# Designing a minibinder against a carboxymuconolactone decarboxylase family protein

The target is a carboxymuconolactone decarboxylase family protein from Pirellulales.

Target sequence: MTAHLISKPRTSEAYCAMVVLELYLANCSIESSLRELIRLRVSQINGCANCIDMHWKDARAAGESEQRLYGLSAWQECPFYSERERMALNLAEHLTHLTDDGARESIHNQAREQFENQELDDLIWVIAAINAWNRYSIGSRKVPGDYHPGATTI

Starting binder: TILEEIIKRLEEIIKEMPDDEDNKFAKRALKLVLKLAKKRLKKDKHGHHHHHDGGDEVSLQKFTQLIRKFLHIFFGLFQ

In silico complex, binder last:
Amino acid sequence: MTAHLISKPRTSEAYCAMVVLELYLANCSIESSLRELIRLRVSQINGCANCIDMHWKDARAAGESEQRLYGLSAWQECPFYSERERMALNLAEHLTHLTDDGARESIHNQAREQFENQELDDLIWVIAAINAWNRYSIGSRKVPGDYHPGATTI
Amino acid sequence: TILEEIIKRLEEIIKEMPDDEDNKFAKRALKLVLKLAKKRLKKDKHGHHHHHDGGDEVSLQKFTQLIRKFLHIFFGLFQ
Repeated sequence: MTAHLISKPRTSEAYCAMVVLELYLANCSIESSLRELIRLRVSQINGCANCIDMHWKDARAAGESEQRLYGLSAWQECPFYSERERMALNLAEHLTHLTDDGARESIHNQAREQFENQELDDLIWVIAAINAWNRYSIGSRKVPGDYHPGATTI
Repeated sequence: TILEEIIKRLEEIIKEMPDDEDNKFAKRALKLVLKLAKKRLKKDKHGHHHHHDGGDEVSLQKFTQLIRKFLHIFFGLFQ
């Protein structure tokens, strides 16, 4: 009797599709600490309070320092990040703002100095996914504060 | 292992899930989740991950928790 295990109403197929992407990203080529830095920074840029709350908590639970999190909104001025992390953050800034300022090719070329082809592809997907979550969270009026690490990252 | 148990459970759910238009997306999503879980299991068994001692354990916990959350929210499984 398997139909009753599957027959329960689903809340959102679109939400399910996003969670499947997150399952891929959870095992992708970009290290988890960098993924959380990207997610937090992009959430700051987009002003997504719910995603900011989730990702600083997840980062702290995984051992990230308070100094690196507090400095993240001014990362360009901080010596707390590796060159790899700085190139990823720079790409995340560009892909989040999407301004056509003529630096697009240079920013992508700089990222290739630290990220191989598969890594760069995975990094772009991390950036795209958090941007989508930010918009979903803002558009659906999610309220920050109640998140506890260990449930789900999104 | 927990991941192996999740894989077994996913295989059972997929096998018994109806092949109709109402379940078409859900079944395809479950098959992809199963593929990703199996890929993670192969990675763990072939030993390419020992460079991340504490990180590997946390990463596996997050991976399995994310699968359980997906199954709970979307399918009402693993309360």

All structures and outcomes here are computed predictions, not laboratory measurements.

## Candidate 1

Three binder glycines change, none in steady contact with the target: glycine 54 to lysine and glycine 55 to alanine in helix 3, and glycine 76 to isoleucine in a loop.

The result is a better predicted binder and becomes the incumbent, the design to beat. The pose shifts, Lys54 and Ala55 graze target Ala61 and Ala62 respectively, and binder Val58 settles against Ala62. Replacing flexible glycines may steady the helix, though no mutation is tested alone.

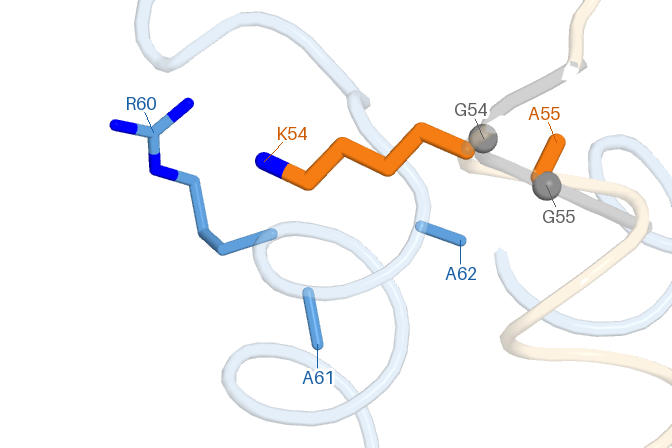
Glycine 54 to lysine and glycine 55 to alanine near target Arg60, Ala61 and Ala62, with the old binder overlaid on the new pose (old side chains gray, new orange, target blue). Each close-up shows one of several predicted models, with close polar atoms joined by dashes; the description keeps to bonds found in a majority of the models.

## Candidate 2

In helix 2, leucine 36 to phenylalanine alters a contact with target Leu23 and Tyr24, and arginine 40 to lysine replaces a hydrogen-bond partner of target Asn27. Leucine 77 to isoleucine changes a loop residue touching target Ser12 and Glu13.

Predicted binding is about equal, so the incumbent stays. Phe36 keeps the packing and adds a backbone hydrogen bond with Asn27, while Lys40 loses its bond. Gains and losses may cancel.

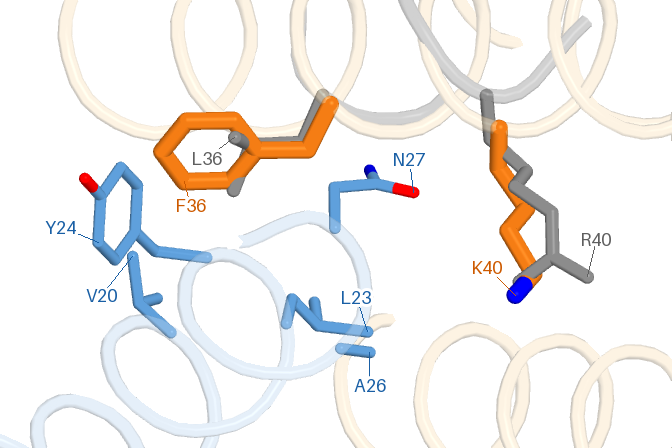
Leucine 36 to phenylalanine and arginine 40 to lysine, beside target Leu23, Tyr24 and Asn27.

## Candidate 3

The mutations are leucine 36 to glutamine, against target Leu23 and Tyr24; lysine 43 to arginine, at the fringe of target Asn27; and serine 59 to asparagine, at a helix 3 position without steady contact.

This better predicted binder takes over. Gln36 preserves the packing and, like Arg43, hydrogen-bonds to Asn27, while Asn59 bonds to target Ser32. Together they probably suit the polar edge of the hydrophobic patch.

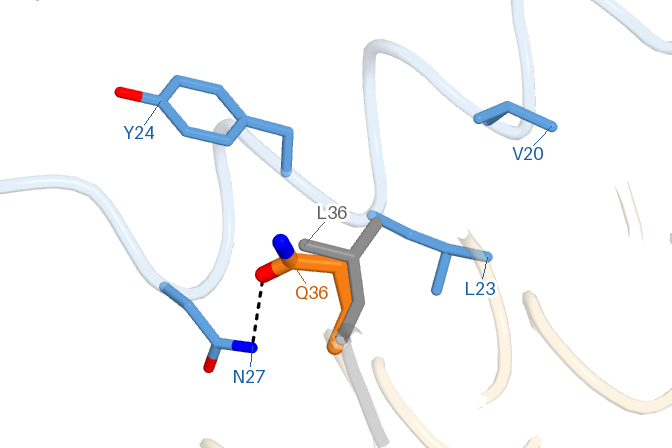
Leucine 36 to glutamine among target Val20, Leu23, Tyr24 and Asn27.

## Candidate 4

The sole mutation is arginine 40 to methionine, in a residue now simply resting against target Asn27.

The candidate is a better predicted binder and is carried forward. Met40 covers target Ala26 as well as Asn27, and binder Asn59 switches its hydrogen bond to the Ala26 backbone. A long, uncharged side chain plausibly fits here without the cost of partly burying a charge.

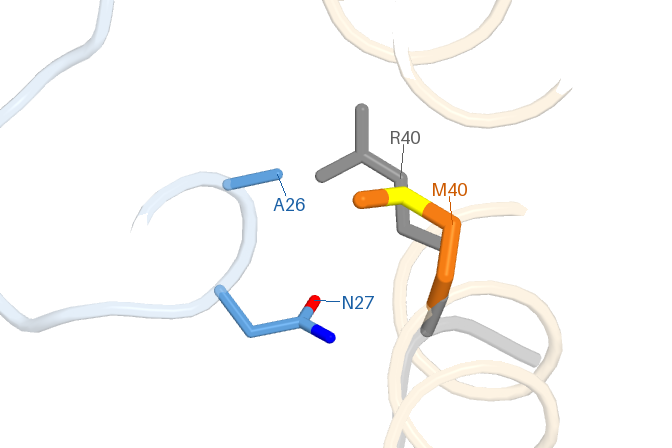
Arginine 40 to methionine beside target Ala26 and Asn27.

## Candidate 5

Helix 2 receives alanine 29 to leucine, at a position without steady contact, and lysine 39 to proline, against target Asn27. In helix 3, lysine 69 to aspartate replaces a residue hydrogen-bonded to target Tyr15 but near the like-charged Arg10.

The combination makes a poorer predicted binder and is dropped. Leu29 brushes target Cys16 and Val20, Asp69 meets target Thr152, and binder Gln36 loses a hydrogen bond to Asn27. Proline, which disrupts helices, is a reasonable suspect.

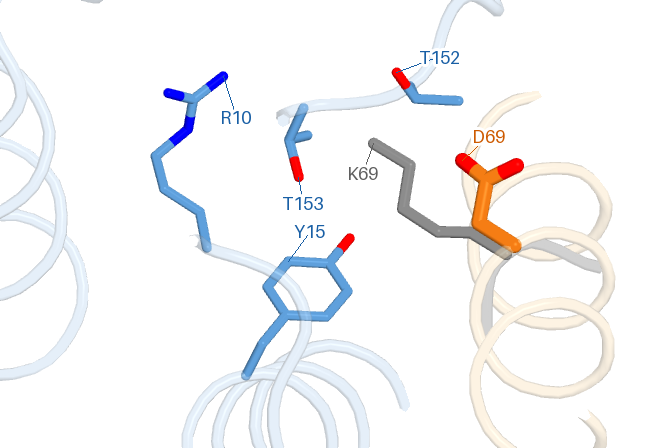
Lysine 69 to aspartate, with target Arg10, Tyr15, Thr152 and Thr153.

## Candidate 6

Lysine 39 to histidine changes a contact with target Asn27, and lysine 62 to tyrosine, in helix 3, replaces the salt-bridge partner of target Glu36 and Asp58. They come with phenylalanine 70 to isoleucine, on target Cys16 and Val20, and leucine 77 to tryptophan, on target Thr11 and Glu13.

The incumbent survives, as this is a poorer predicted binder. In a shifted pose, Ile70 packs more widely, but Tyr62 forms no salt bridges and Trp77 has no steady contact. The lost charge pairing may outweigh the added packing.

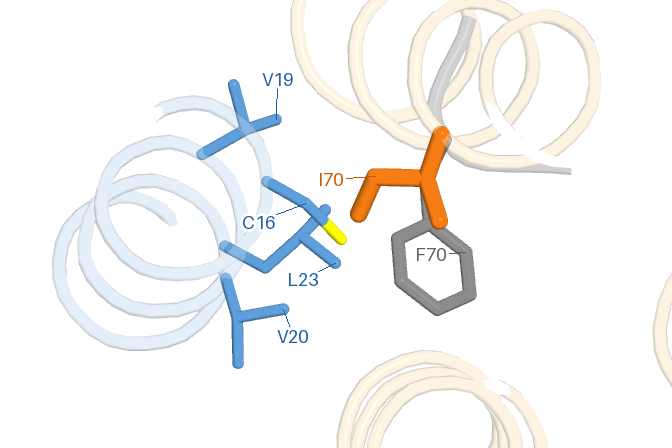
Phenylalanine 70 to isoleucine against target Cys16, Val19, Val20 and Leu23.

## Candidate 7

Alanine 29 to leucine returns, with valine 33 to alanine against target Leu23, aspartate 56 to glutamate in helix 3, and isoleucine 76 to glycine in the loop. Of these, only Val33 had steady contact.

A better predicted binder emerges and becomes the incumbent. Leu29 lies across target Cys16, Ala17 and Val20, while Ala33 only skims Leu23 and Glu56 skims target Ser32. Fuller hydrophobic coverage is a likely reason, though the credit cannot be divided.

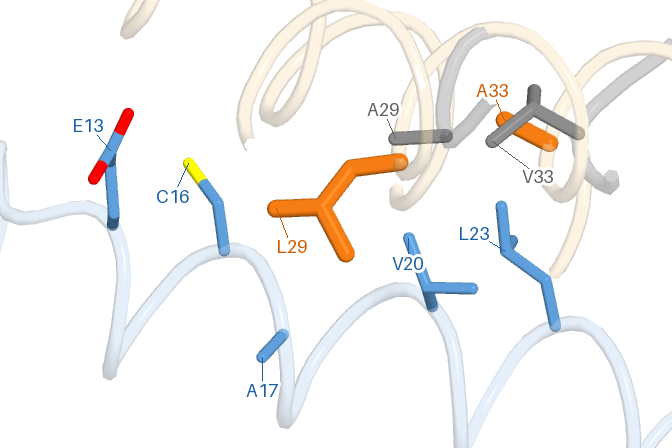
Alanine 29 to leucine and valine 33 to alanine, facing target Cys16, Ala17, Val20 and Leu23.

## Candidate 8

Glutamine 36 to lysine changes a hydrogen-bond partner of target Asn27, and glutamine 65 to histidine changes one of the target's Ala151 backbone. Leucine 66 to methionine and phenylalanine 70 to tryptophan alter helix 3 residues that between them cover target Cys16, Val19, Val20 and Leu23.

This is a far poorer predicted binder and is discarded. It has no reliable pose, so crowding by tryptophan or disrupted hydrogen bonding remain guesses.

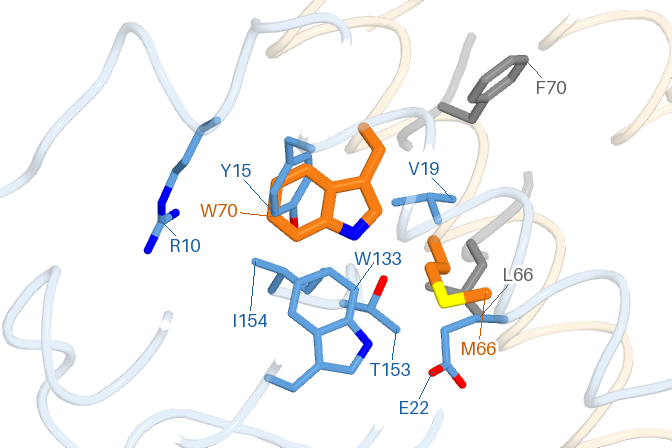
Leucine 66 to methionine and phenylalanine 70 to tryptophan, overlaid on the earlier pose near target Tyr15, Val19 and Glu22.

## Candidate 9

Leucine 77 to isoleucine now appears alone, at a loop position that no longer has steady contact.

It gives a comparable predicted binder, and the incumbent remains. Ile77 also stays off the target, which probably explains the indifference.

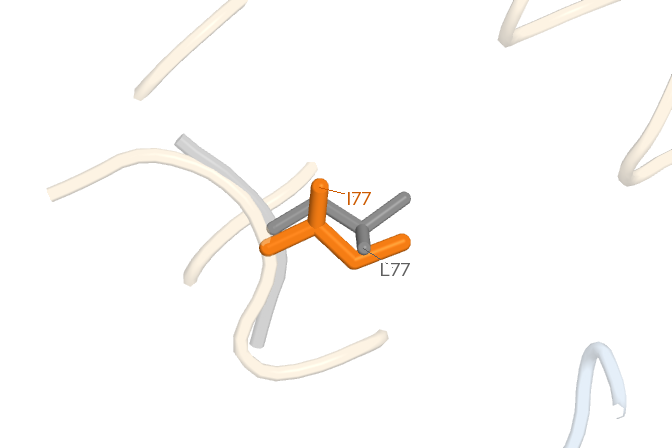
Leucine 77 to isoleucine, with no target residue close enough to draw.

## Candidate 10

Alanine 26 to glycine affects a helix 2 residue grazing target Glu13. Asparagine 59 to glutamine lengthens a side chain bonded to target Arg35 and the Ala26 backbone, and leucine 66 to phenylalanine enlarges one on target Val19 and Leu23.

The candidate is set aside as a much poorer predicted binder. No dependable pose emerges; a loosened helix, misplaced amide or oversized ring could each contribute.

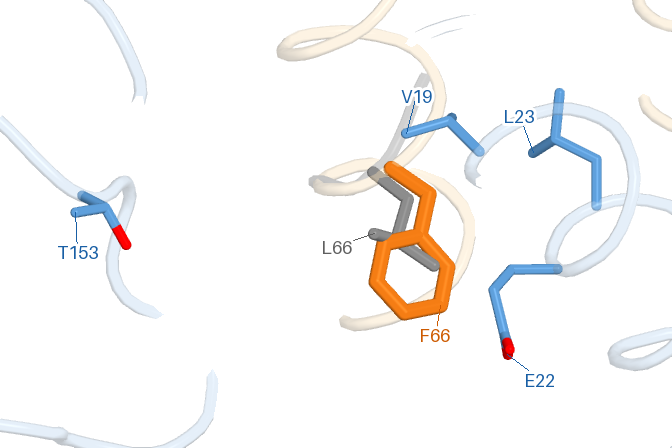
Leucine 66 to phenylalanine near target Val19, Glu22, Leu23 and Thr153.

## Candidate 11

Lysine 39 to proline is tested alone, where the lysine leans on target Asn27.

It yields a poorer predicted binder and is not kept. Pro39 loses that contact and, lacking a backbone amide hydrogen, probably disturbs helix 2. It may therefore account for some of candidate 5's decline.

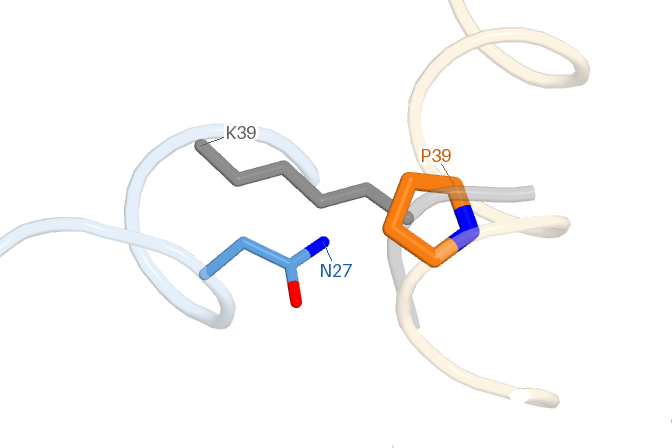
Lysine 39 to proline beside target Asn27.

## Candidate 12

Lysine 62 to arginine changes the residue paired with target Glu36 and Asp58, near the positive target Arg39.

As a predicted binder it is neither better nor poorer, so lysine stays. Arg62 bridges target Glu22 and Glu36 instead, suggesting that either positive side chain can find acidic partners here.

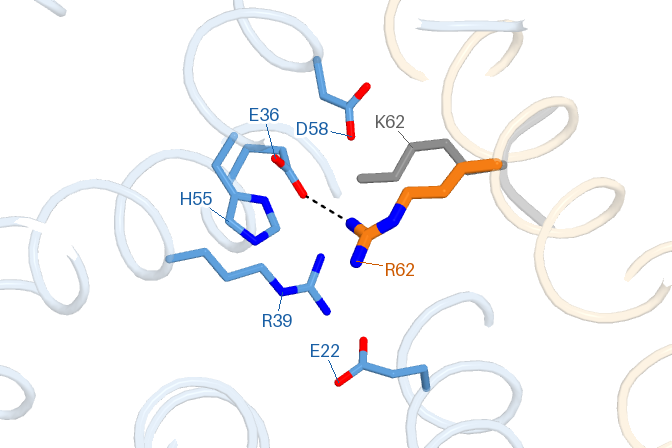
Lysine 62 to arginine among target Glu22, Glu36, Arg39 and Asp58.

## Candidate 13

Lysine 69 to aspartate is tried alone, with the lysine now only brushing target Thr153 and Ile154.

The incumbent holds against an equivalent predicted binder. Asp69 rests on Ile154, and the tolerated charge reversal suggests a peripheral position.

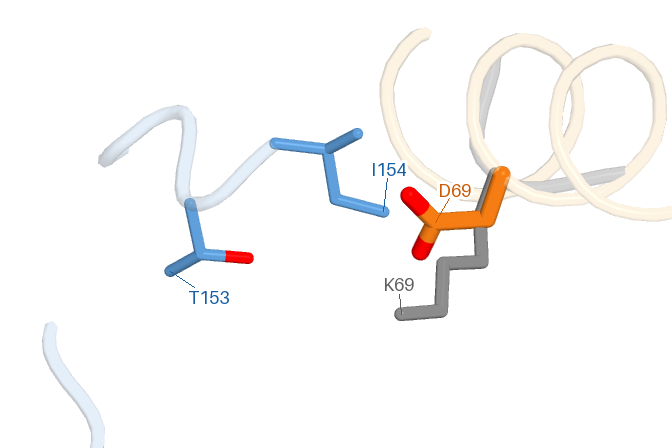
Lysine 69 to aspartate near target Thr153 and Ile154.

## Candidate 14

Leucine 30 to alanine changes a helix 2 residue without steady contact. In helix 3, glutamine 65 to methionine alters a contact with target Gly150 and Ala151, and isoleucine 73 to asparagine one with target Thr11, Tyr15 and Cys16.

Predicted binding hardly moves, and none is retained. Met65 loses steady contact and Asn73 keeps only a light touch, so these outer contacts seem dispensable.

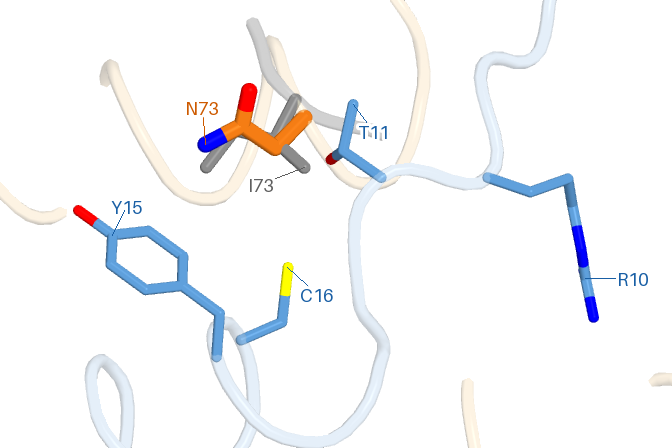
Isoleucine 73 to asparagine beside target Thr11, Tyr15 and Cys16.

## Candidate 15

Lysine 62 to arginine, facing target Glu36 and Asp58, joins glutamine 65 to methionine, on target Gly150 and Ala151, and phenylalanine 74 to alanine, on target Cys16.

The result is a similar predicted binder, leaving the incumbent in place. Arg62 pairs with target Glu22, Met65 lies on target Ala151 and Thr152, and Ala74 loses contact. The ring at 74 apparently adds little.

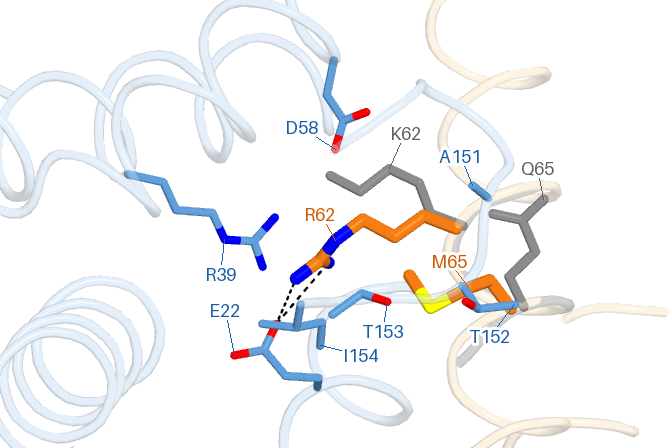
Lysine 62 to arginine and glutamine 65 to methionine, near target Glu22, Asp58, Ala151 and Thr152.

## Candidate 16

Phenylalanine 25 to asparagine changes a helix 2 contact with target Glu13. Helix 3 receives lysine 54 to tyrosine, on target Ala62; phenylalanine 63 to tyrosine, on target Leu23 and Ala26; and isoleucine 67 to methionine, also on Leu23.

A far poorer predicted binder results and is rejected. Asn25 loses contact, Tyr54 barely reaches the target, and binder Leu29 leaves target Cys16. Tyr63 and Met67 keep the same partners, so contacts do not fully explain so large a drop.

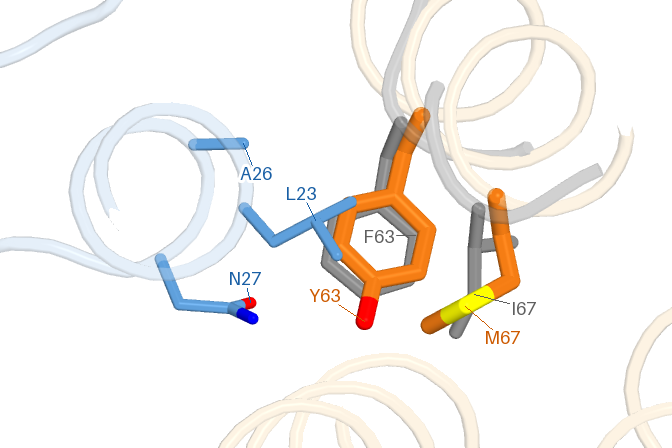
Phenylalanine 63 to tyrosine and isoleucine 67 to methionine, by target Leu23, Ala26 and Asn27.

## Candidate 17

Methionine 40 to asparagine changes the side chain covering target Ala26 and Asn27.

This single mutation makes a much poorer predicted binder and is dropped. Asn40 hydrogen-bonds to Asn27 but gives up the packing, and binder Phe25, Leu29 and Lys39 lose contacts too. The position seems to need the long nonpolar stretch that methionine offers and that arginine and lysine partly supply.

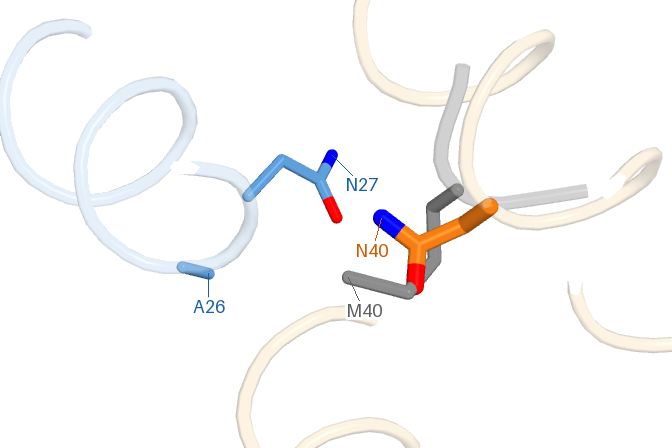
Methionine 40 to asparagine beside target Ala26 and Asn27.

## What the predictions favor

The best design is candidate 7, which builds on candidates 1, 3 and 4. It is a far better predicted binder than the start, with a confidently modelled interface.

Final binder: TILEEIIKRLEEIIKEMPDDEDNKFAKRLLKLALKQAKKMLKRDKHGHHHHHDKAEEVNLQKFTQLIRKFLHIFFGLFQ

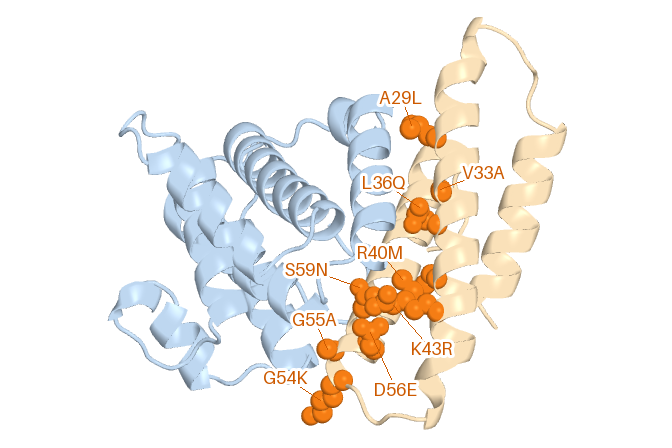
The final complex, with the target pale blue, the binder pale orange and side chains that differ from the start as orange spheres.

The predictions favor hydrophobic coverage of the target helix bearing Cys16, Val19, Val20 and Leu23, supplied by binder Leu29, Leu32, Phe63, Leu66, Ile67 and Phe70. Beside target Ala26 and Asn27, the clearest preference is methionine at binder position 40.

Around this core, the favored design places amides at 36 and 59 for hydrogen bonds, and a positive charge at 62 facing target Glu36 and Asp58. Binder Lys54, Ala55 and Val58 extend the interface to target Ala62. These choices come mostly from grouped mutations, so they are less certain. Positions 65, 69, 73, 74 and 77 tolerate some change.

The predictions argue against proline at 39 and a short polar residue at 40. More tentatively, they discourage larger rings at 63, 66 and 70 and loss of the charge at 62, each seen only alongside other mutations.